The target is a head-tail adaptor protein from Bacillota.

Target sequence: MSVLERLWKDKMAVYRWEEQTINNITSSDEILVATDVKCQYSKGSLNDVGEDGAPNLVNSYTLFCGINTDIKEGDKVIVTQRNGKKITLIVGEGFPYTNHQEFNVKRSEKA

Starting binder sequence: MYRVTLEIYKKGKLILKREIIINSKYDPLLEALDKVIDIIEDIEKENGLDYIVDMKMTDDSAILFLIPDNDSDEPQEPEIIAKIKVEEIPN

A model of the two together, with the target as the first chain:
Amino acid sequence: MSVLERLWKDKMAVYRWEEQTINNITSSDEILVATDVKCQYSKGSLNDVGEDGAPNLVNSYTLFCGINTDIKEGDKVIVTQRNGKKITLIVGEGFPYTNHQEFNVKRSEKA
Amino acid sequence: MYRVTLEIYKKGKLILKREIIINSKYDPLLEALDKVIDIIEDIEKENGLDYIVDMKMTDDSAILFLIPDNDSDEPQEPEIIAKIKVEEIPN
């Protein structure tokens, strides 16, 4: 268990679209890939420096999770925050590190 | 081999600075975090449920900061509580 998980307060379920062909009919289904996964949804921080040397406000949303979590770009995740609220996110570009991974995410108003 | 600098802040004031040598095979940054995680959790508890510890991390650094725990999508002014920097050094 990574020490980072002590700081993470959220849980998520991960969903993925997969194609399957049965009797020459191709369909796409959204499948549950992982559930009850500890994670952290982050609203980002300020501190990037813009081209003019001024601080640049960056609204970057990041999802932190374990390196072994089965999640990839294109997945839908439903994050349950510690207060019980649910947020639906679309997973973007990922950044793997030795003991965790981070993803750029976008909020989805449509669950 | 890695030289790790650990800094802890409260209300903008440096309260702890430590340099250590870590010979980690896996992740010197996380090993360093493990040495101060109890302090970070205490700071989180002192600030109550209105704040959460958030993090910006690279391969060789981490900055931990308090951010308000609310539903606002507006950028929030963080309070830095820890900085960790890792430097690879010759054996």
């Amino acid at each position: 268990m990574s020490v980072l998980e002590r700081l993470w307060k959220d849980k998520m379920a991960v969903y993925r679209w997969e194609e399957q062909t049965i009797n020459n009919i191709t369909s796409s289904d959204e499948i549950l890939v992982a559930t009850d996964v500890k994670c952290q949804y982050s609203k980002g921080s300020l501190n990037d420096v813009g081209e003019d040397g001024a601080p640049n406000l960056v609204n970057s949303y990041t999802l932190f999770c374990g390196i072994n979590t089965d999640i990839k770009e294109g997945d839908k995740v439903i994050v349950t925050q510690r207060n019980g609220k649910k947020i639906t996110l679309i997973v973007g570009e990922g950044f793997p590190y030795t003991n965790h991974q981070e993803f750029n995410v976008k909020r989805s108003e449509k669950a | 081999m890695y030289r790790v600098t650990l800094e802890i802040y409260k209300k903008g004031k440096l309260i702890l600075k430590r340099e250590i040598i870590i010979n980690s095979k896996y992740d010197p940054l996380l090993e360093a975090l493990d040495k101060v995680i109890d302090i970070i959790e205490d700071i989180e508890k002192e600030n109550g449920l209105d704040y959460i510890v958030d993090m910006k991390m690279t391969d060789d650094s981490a900055i931990l900061f308090l951010i308000p725990d609310n539903d606002s999508d507006e950028p929030q002014e963080p309070e830095i509580i820890a900085k960790i920097k890792v430097e690879e050094i010759p054996n």

No experiment stands behind the structures or binding outcomes described here; all are computed predictions.

## Mutant 1: L49E and Q76L

If L49E and Q76L are made, the binder is predicted to bind about as well as the starting design, which remains the template. Loop residue L49 hydrogen-bonds to target R82 through the backbone, and E49 keeps this bond, as expected for an interaction that needs no particular side chain. Q76, in another loop, has no lasting contact with the target, and L76 only grazes target K43.

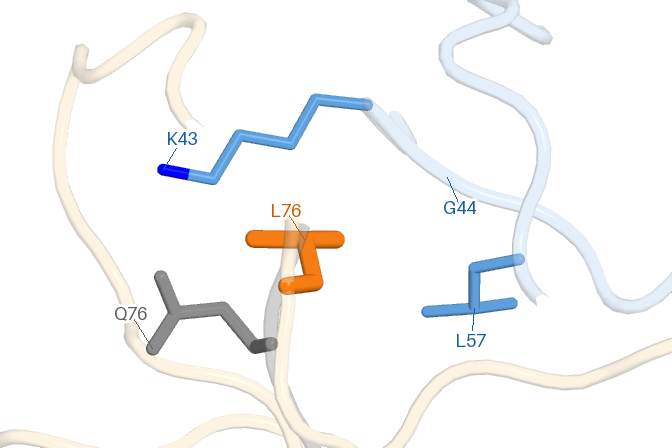
Q76L near target K43, G44 and L57, with the old side chain in gray, the new one in orange and target residues in blue. The close-ups each come from a single predicted structure, whose polar contacts are dashed; the discussion ignores those that don't recur across predictions.

## Mutant 2: L33Q and E44V

Together, L33Q and E44V are predicted to destabilize the complex, and neither is kept. Both lie in the binder's first helix. Q33 still rests against target V3 and L4, but brings a polar amide to a hydrophobic patch. V44 cannot form the salt bridge that E44 makes with target K9. Binder L30 also loses contact with target L4, binder E41 its packing with target R6, and binder Y51 its backbone bond to target R82. Either mutation could be responsible.

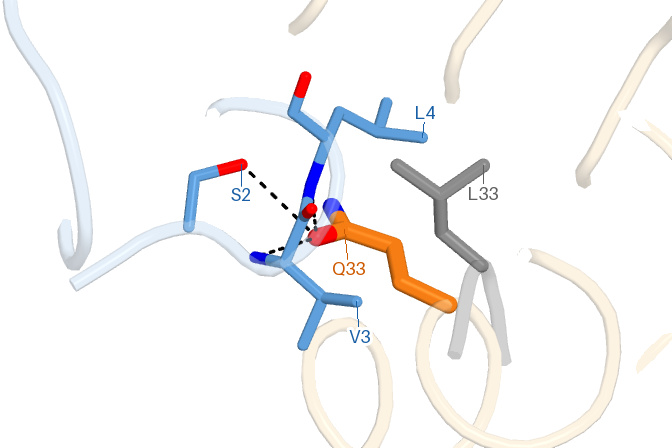
L33Q beside target S2, V3 and L4.

## Mutant 3: D73W and P75T

The mutant carrying D73W and P75T is expected to bind about as strongly as the template, which is retained. Loop residue D73 only brushes target N59, Y61 and R107, whereas the large ring of W73 lies against target K43 and Y61. Nearby, T75 gives up the contact of P75 with target L57. Binder D54 gains packing with target S42, and binder E41 loses packing with target R6. The gains and losses may simply cancel.

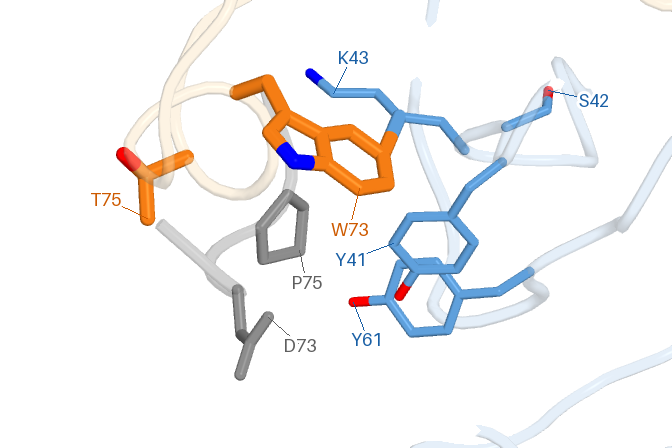
D73W and P75T near target Y41, S42, K43 and Y61, with the old binder superimposed on the new pose.

## Mutant 4: L49P and M55Q

If L49P and M55Q are applied, predicted binding goes up, and this mutant becomes the template. P49 preserves the backbone bond to target R82 and may stiffen its loop. In the third strand, M55 leans on target L4, while Q55 instead hydrogen-bonds to target W8 and contacts F64. Glutamine has a similar reach to methionine but adds a polar tip, which plausibly suits this partly aromatic site.

Target R82 gains a salt bridge with binder E44 and contact with binder I52, and binder V53 forms a backbone bond to target Q40. The packing of binder E41 with target R6 and of binder P75 with target L57 is lost. The benefit cannot be assigned to either mutation alone.

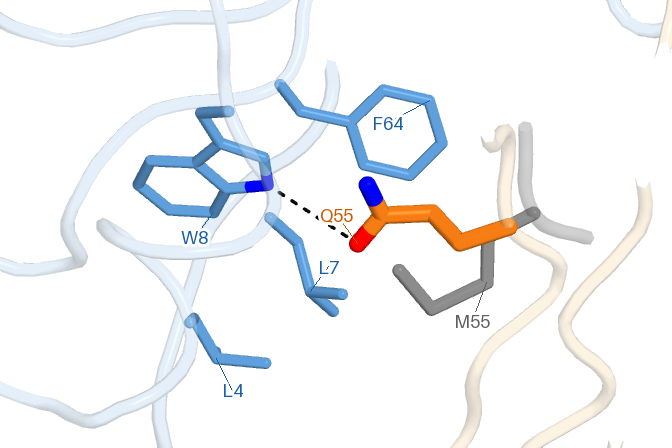
M55Q among target L4, L7, W8 and F64.

## Mutant 5: D71N

With D71N, the binder is predicted to bind about equally well, so the template stands. Loop residue D71 lies against target K85 and forms a salt bridge with it. Neutral N71 exchanges these contacts for a hydrogen bond to target Q81, contact with I87 and a backbone bond to R107, while binder D59 loses packing with target T98. The new partners appear to compensate for the missing charge pair.

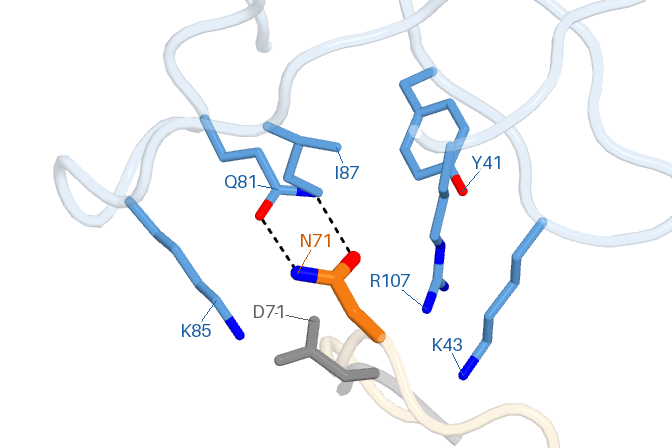
D71N with target Y41, K43, Q81, K85, I87 and R107.

## Mutant 6: V53Q

V53Q destabilizes the modelled complex and is dropped. In the third strand, Q53 keeps the backbone bond to target Q40 and adds a hydrogen bond to the backbone of target L7. Binder L33 and D54 also gain packing with target L7 and S42, respectively. However, binder P49 loses its bond to target R82, and binder I52 parts from target K9 and R82. Replacing a branched, strand-favoring valine with a longer polar side chain may shift this segment, costing more than the new bond returns.

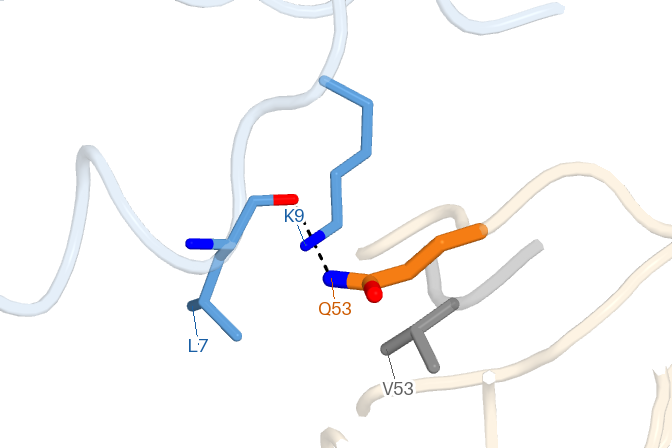
V53Q beside target L7 and K9.

## Mutant 7: L64W

The L64W mutant is predicted to bind far more weakly than the template and is not adopted. L64, in the binder's fourth strand, sits against target L7. With tryptophan there, the binder cannot be placed reliably on the target, so the new contacts are unknown. A likely explanation is that the indole is too large for the space leucine fills, disturbing the interface or the binder's own core.

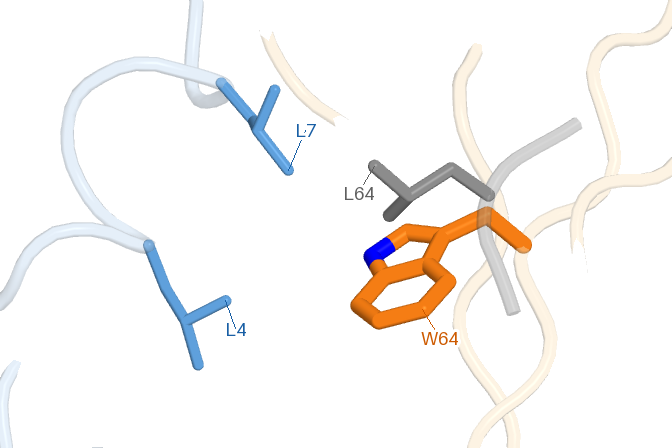
L64W near target L4 and L7.

## Mutant 8: D38K and D54E

If D38K and D54E are introduced, computed binding stays about flat, and the template is unchanged. In the first helix, the salt bridge from D38 to target R6 gives way to a marginal contact from K38. In the third strand, E54 keeps the acidic charge and the hydrogen bond to target S42, and also rests against that serine. Binder V53 loses its backbone bond to target Q40, and binder M57 its contact with target H100. The D38 salt bridge seems dispensable, unless E54 offsets its loss.

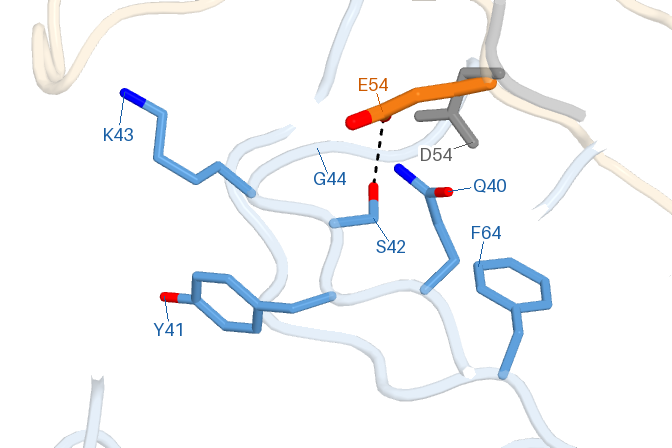
D54E with target Q40, Y41, S42, K43, G44 and F64.

## Mutant 9: D54Y and N70T

The combination of D54Y and N70T is predicted to bind less well and is set aside. Y54 replaces the hydrogen bond to target S42 with packing against target S42, L46 and F64, while T70 retains the loop's backbone bond to target K43. Elsewhere, binder E44 loses its salt bridge with target R82, and binder D59 its packing with target Y97 and T98. The bulky ring may displace the binder enough to loosen these contacts, although N70T could contribute.

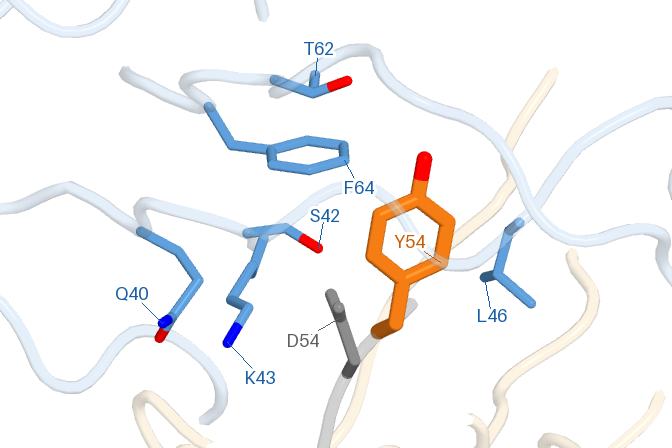
D54Y with target Q40, S42, K43, L46, T62 and F64.

## Mutant 10: M57L

M57L is predicted to stabilize the complex and is carried into the new template. In the binder's third strand, M57 contacts target L4 and H100. Leucine keeps these partners and also reaches target F64. Being branched and less flexible than methionine, it probably fits this hydrophobic site more snugly and gives up less freedom on binding. As the only mutation here, it accounts for the improvement.

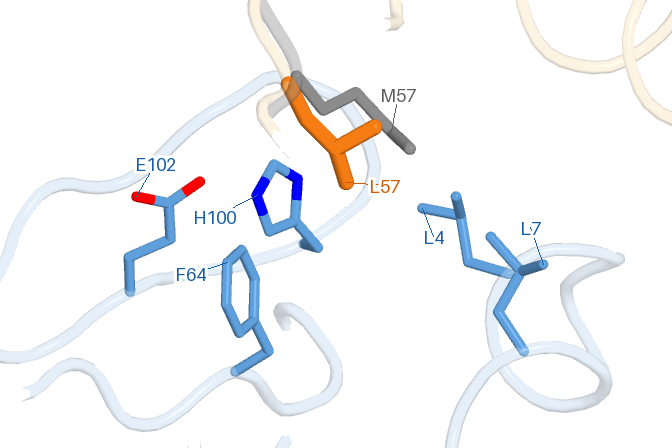
M57L among target L4, L7, F64, H100 and E102.

## Mutant 11: L6K and N70T

The mutant with L6K and N70T is expected to bind much more weakly than the template, and both mutations are discarded. L6, in the binder's first strand, makes no persistent target contact, and N70 makes a backbone bond to target K43. No dependable binding arrangement emerges for the mutant. Because T70 preserves that bond in mutant 9, suspicion falls on L6K, which may put a charge into the binder's core and upset its fold.

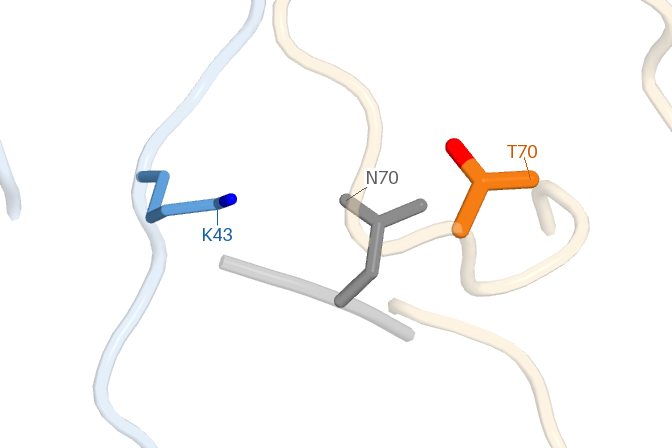
N70T near target K43, with the mutant superimposed on the template's pose.

## Mutant 12: Q55E

If Q55E is applied, predicted binding falls sharply, so glutamine stays. Like Q55, E55 hydrogen-bonds to target W8 and lies against F64, and the contacts therefore do not explain the drop. The two side chains are nearly identical in shape, which points to charge: shielding a carboxylate from water beside aromatic residues is probably costly, a penalty that methionine and glutamine both escape.

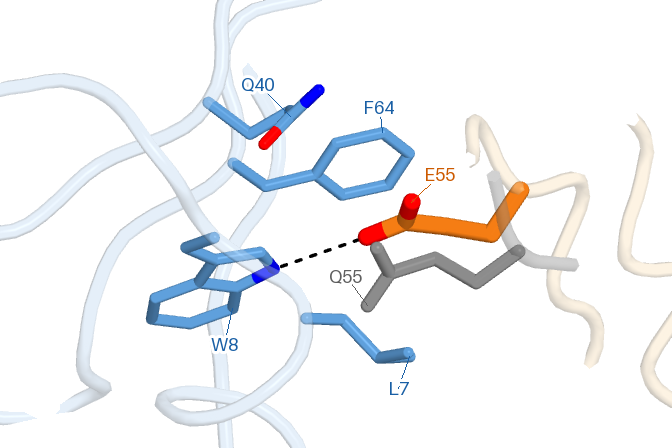
Q55E among target L7, W8, Q40 and F64.

## Mutant 13: I37D and S72Y

With I37D and S72Y, the binder is predicted to bind far worse, and the template is kept. I37, in the first helix, covers target V3, R6 and L7. D37 still touches V3 and R6 and forms a salt bridge with R6, but leaves L7. Binder D38 and E41 lose their own bridges to target R6, binder E44 switches from target R82 to R6, and binder V53 comes into contact with target L7. Y72 keeps the loop's backbone bond to target K43. Placing a charge on the hydrophobic patch is the likelier cause, though I37D is not tested alone.

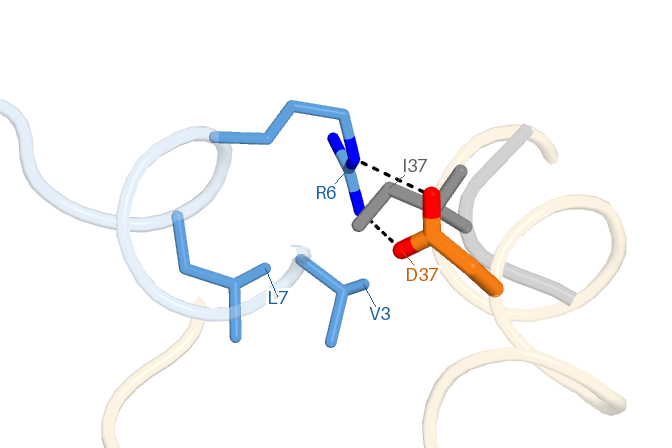
I37D beside target V3, R6 and L7.

## Mutant 14: D34N

D34N leaves the predicted stability of the complex about the same and is not carried forward. In the template's first helix, D34 only skims target V3, and N34 sits somewhat more firmly against it. Valine offers no partner for a charge or an amide, which may explain the indifference.

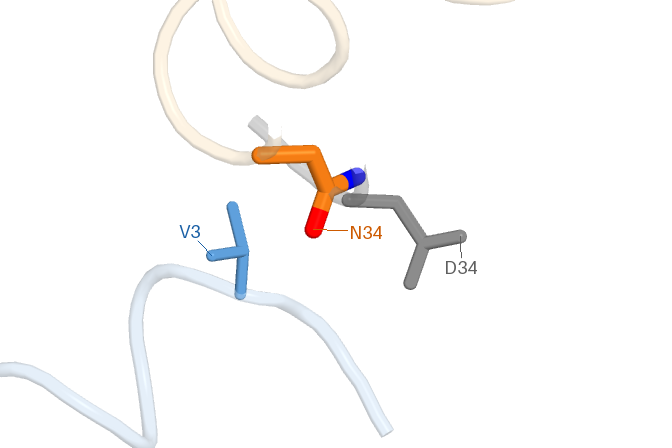
D34N beside target V3.

## Mutant 15: V53I and I81V

The V53I and I81V mutant is computed to bind about as strongly as the template, which stays in place. V53 now has only a faint contact with target Q40, and I53 has no lasting one. Position 81, in the fifth strand, does not engage the target with either residue. Binder E44 loses its salt bridge with target R82 at no evident cost. Unlike V53Q, these exchanges preserve a branched hydrophobic side chain, which probably keeps the strands intact.

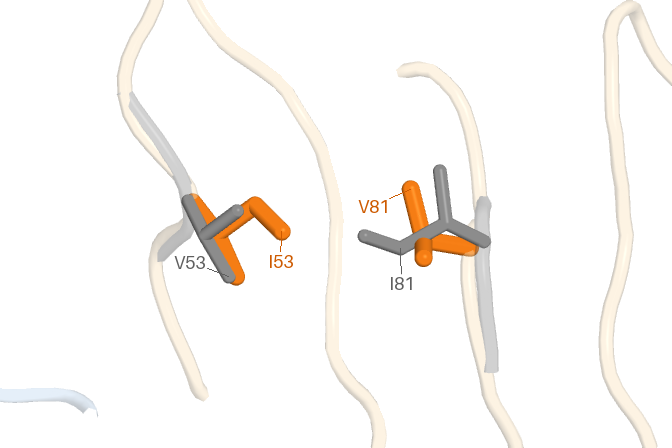
V53I and I81V, with no target residue close enough to be drawn.

## Mutant 16: D54S and S72E

If D54S and S72E are made, predicted binding goes down, and neither is retained. S54 still hydrogen-bonds to target S42 but lacks the negative charge. E72 trades a backbone bond to target K43 for a glancing contact, and binder N70 loses its bond to K43 too. New contacts from binder F65 and I67 to target L57, and a salt bridge from binder D71 to target R107, do not compensate. The loosened loop may be responsible, as may the loss of the acid at position 54.

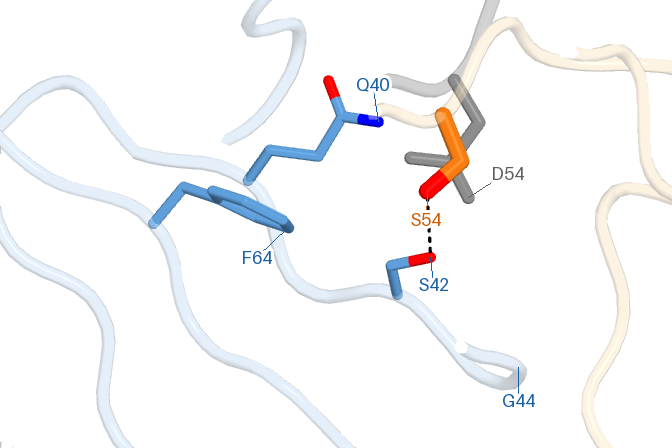
D54S with target Q40, S42, G44 and F64.

## Final design and target preferences

The best design is mutant 10, which carries L49P, M55Q and M57L and is predicted to bind far better than the starting design, with a confidently modelled interface.

Final binder sequence: MYRVTLEIYKKGKLILKREIIINSKYDPLLEALDKVIDIIEDIEKENGPDYIVDQKLTDDSAILFLIPDNDSDEPQEPEIIAKIKVEEIPN

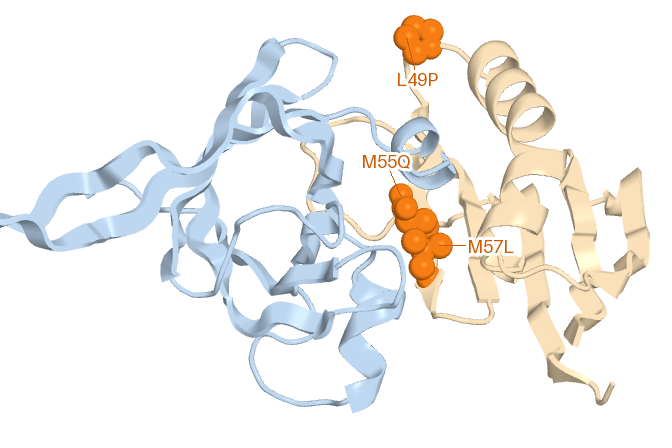
The final complex, with the target in pale blue, the binder in pale orange and side chains that differ from the start as orange spheres.

The predictions favor aliphatic side chains against target V3, L4 and L7, supplied by binder L30, L33, I37, L57 and L64. Leucine does better than methionine at binder position 57, where it also meets target F64. Beside target W8 and F64, binder position 55 suits a neutral glutamine, and position 53 is best kept branched and hydrophobic.

Around this patch, acidic binder residues pair with target R6, K9, R82 and K85, although the bridges from binder D38 and D71 appear replaceable. Aspartate or glutamate at binder position 54, facing target S42, looks preferable to serine or tyrosine, but that evidence comes only from double mutants. Backbone bonds from binder P49 and Y51 to target R82, and from binder N70 and S72 to target K43, seem worth preserving.

The predictions most clearly disfavor glutamate at binder position 55 and tryptophan at 64. With less certainty, they also argue against polar or charged residues at 33 and 37, and against a charge at the presumably buried position 6.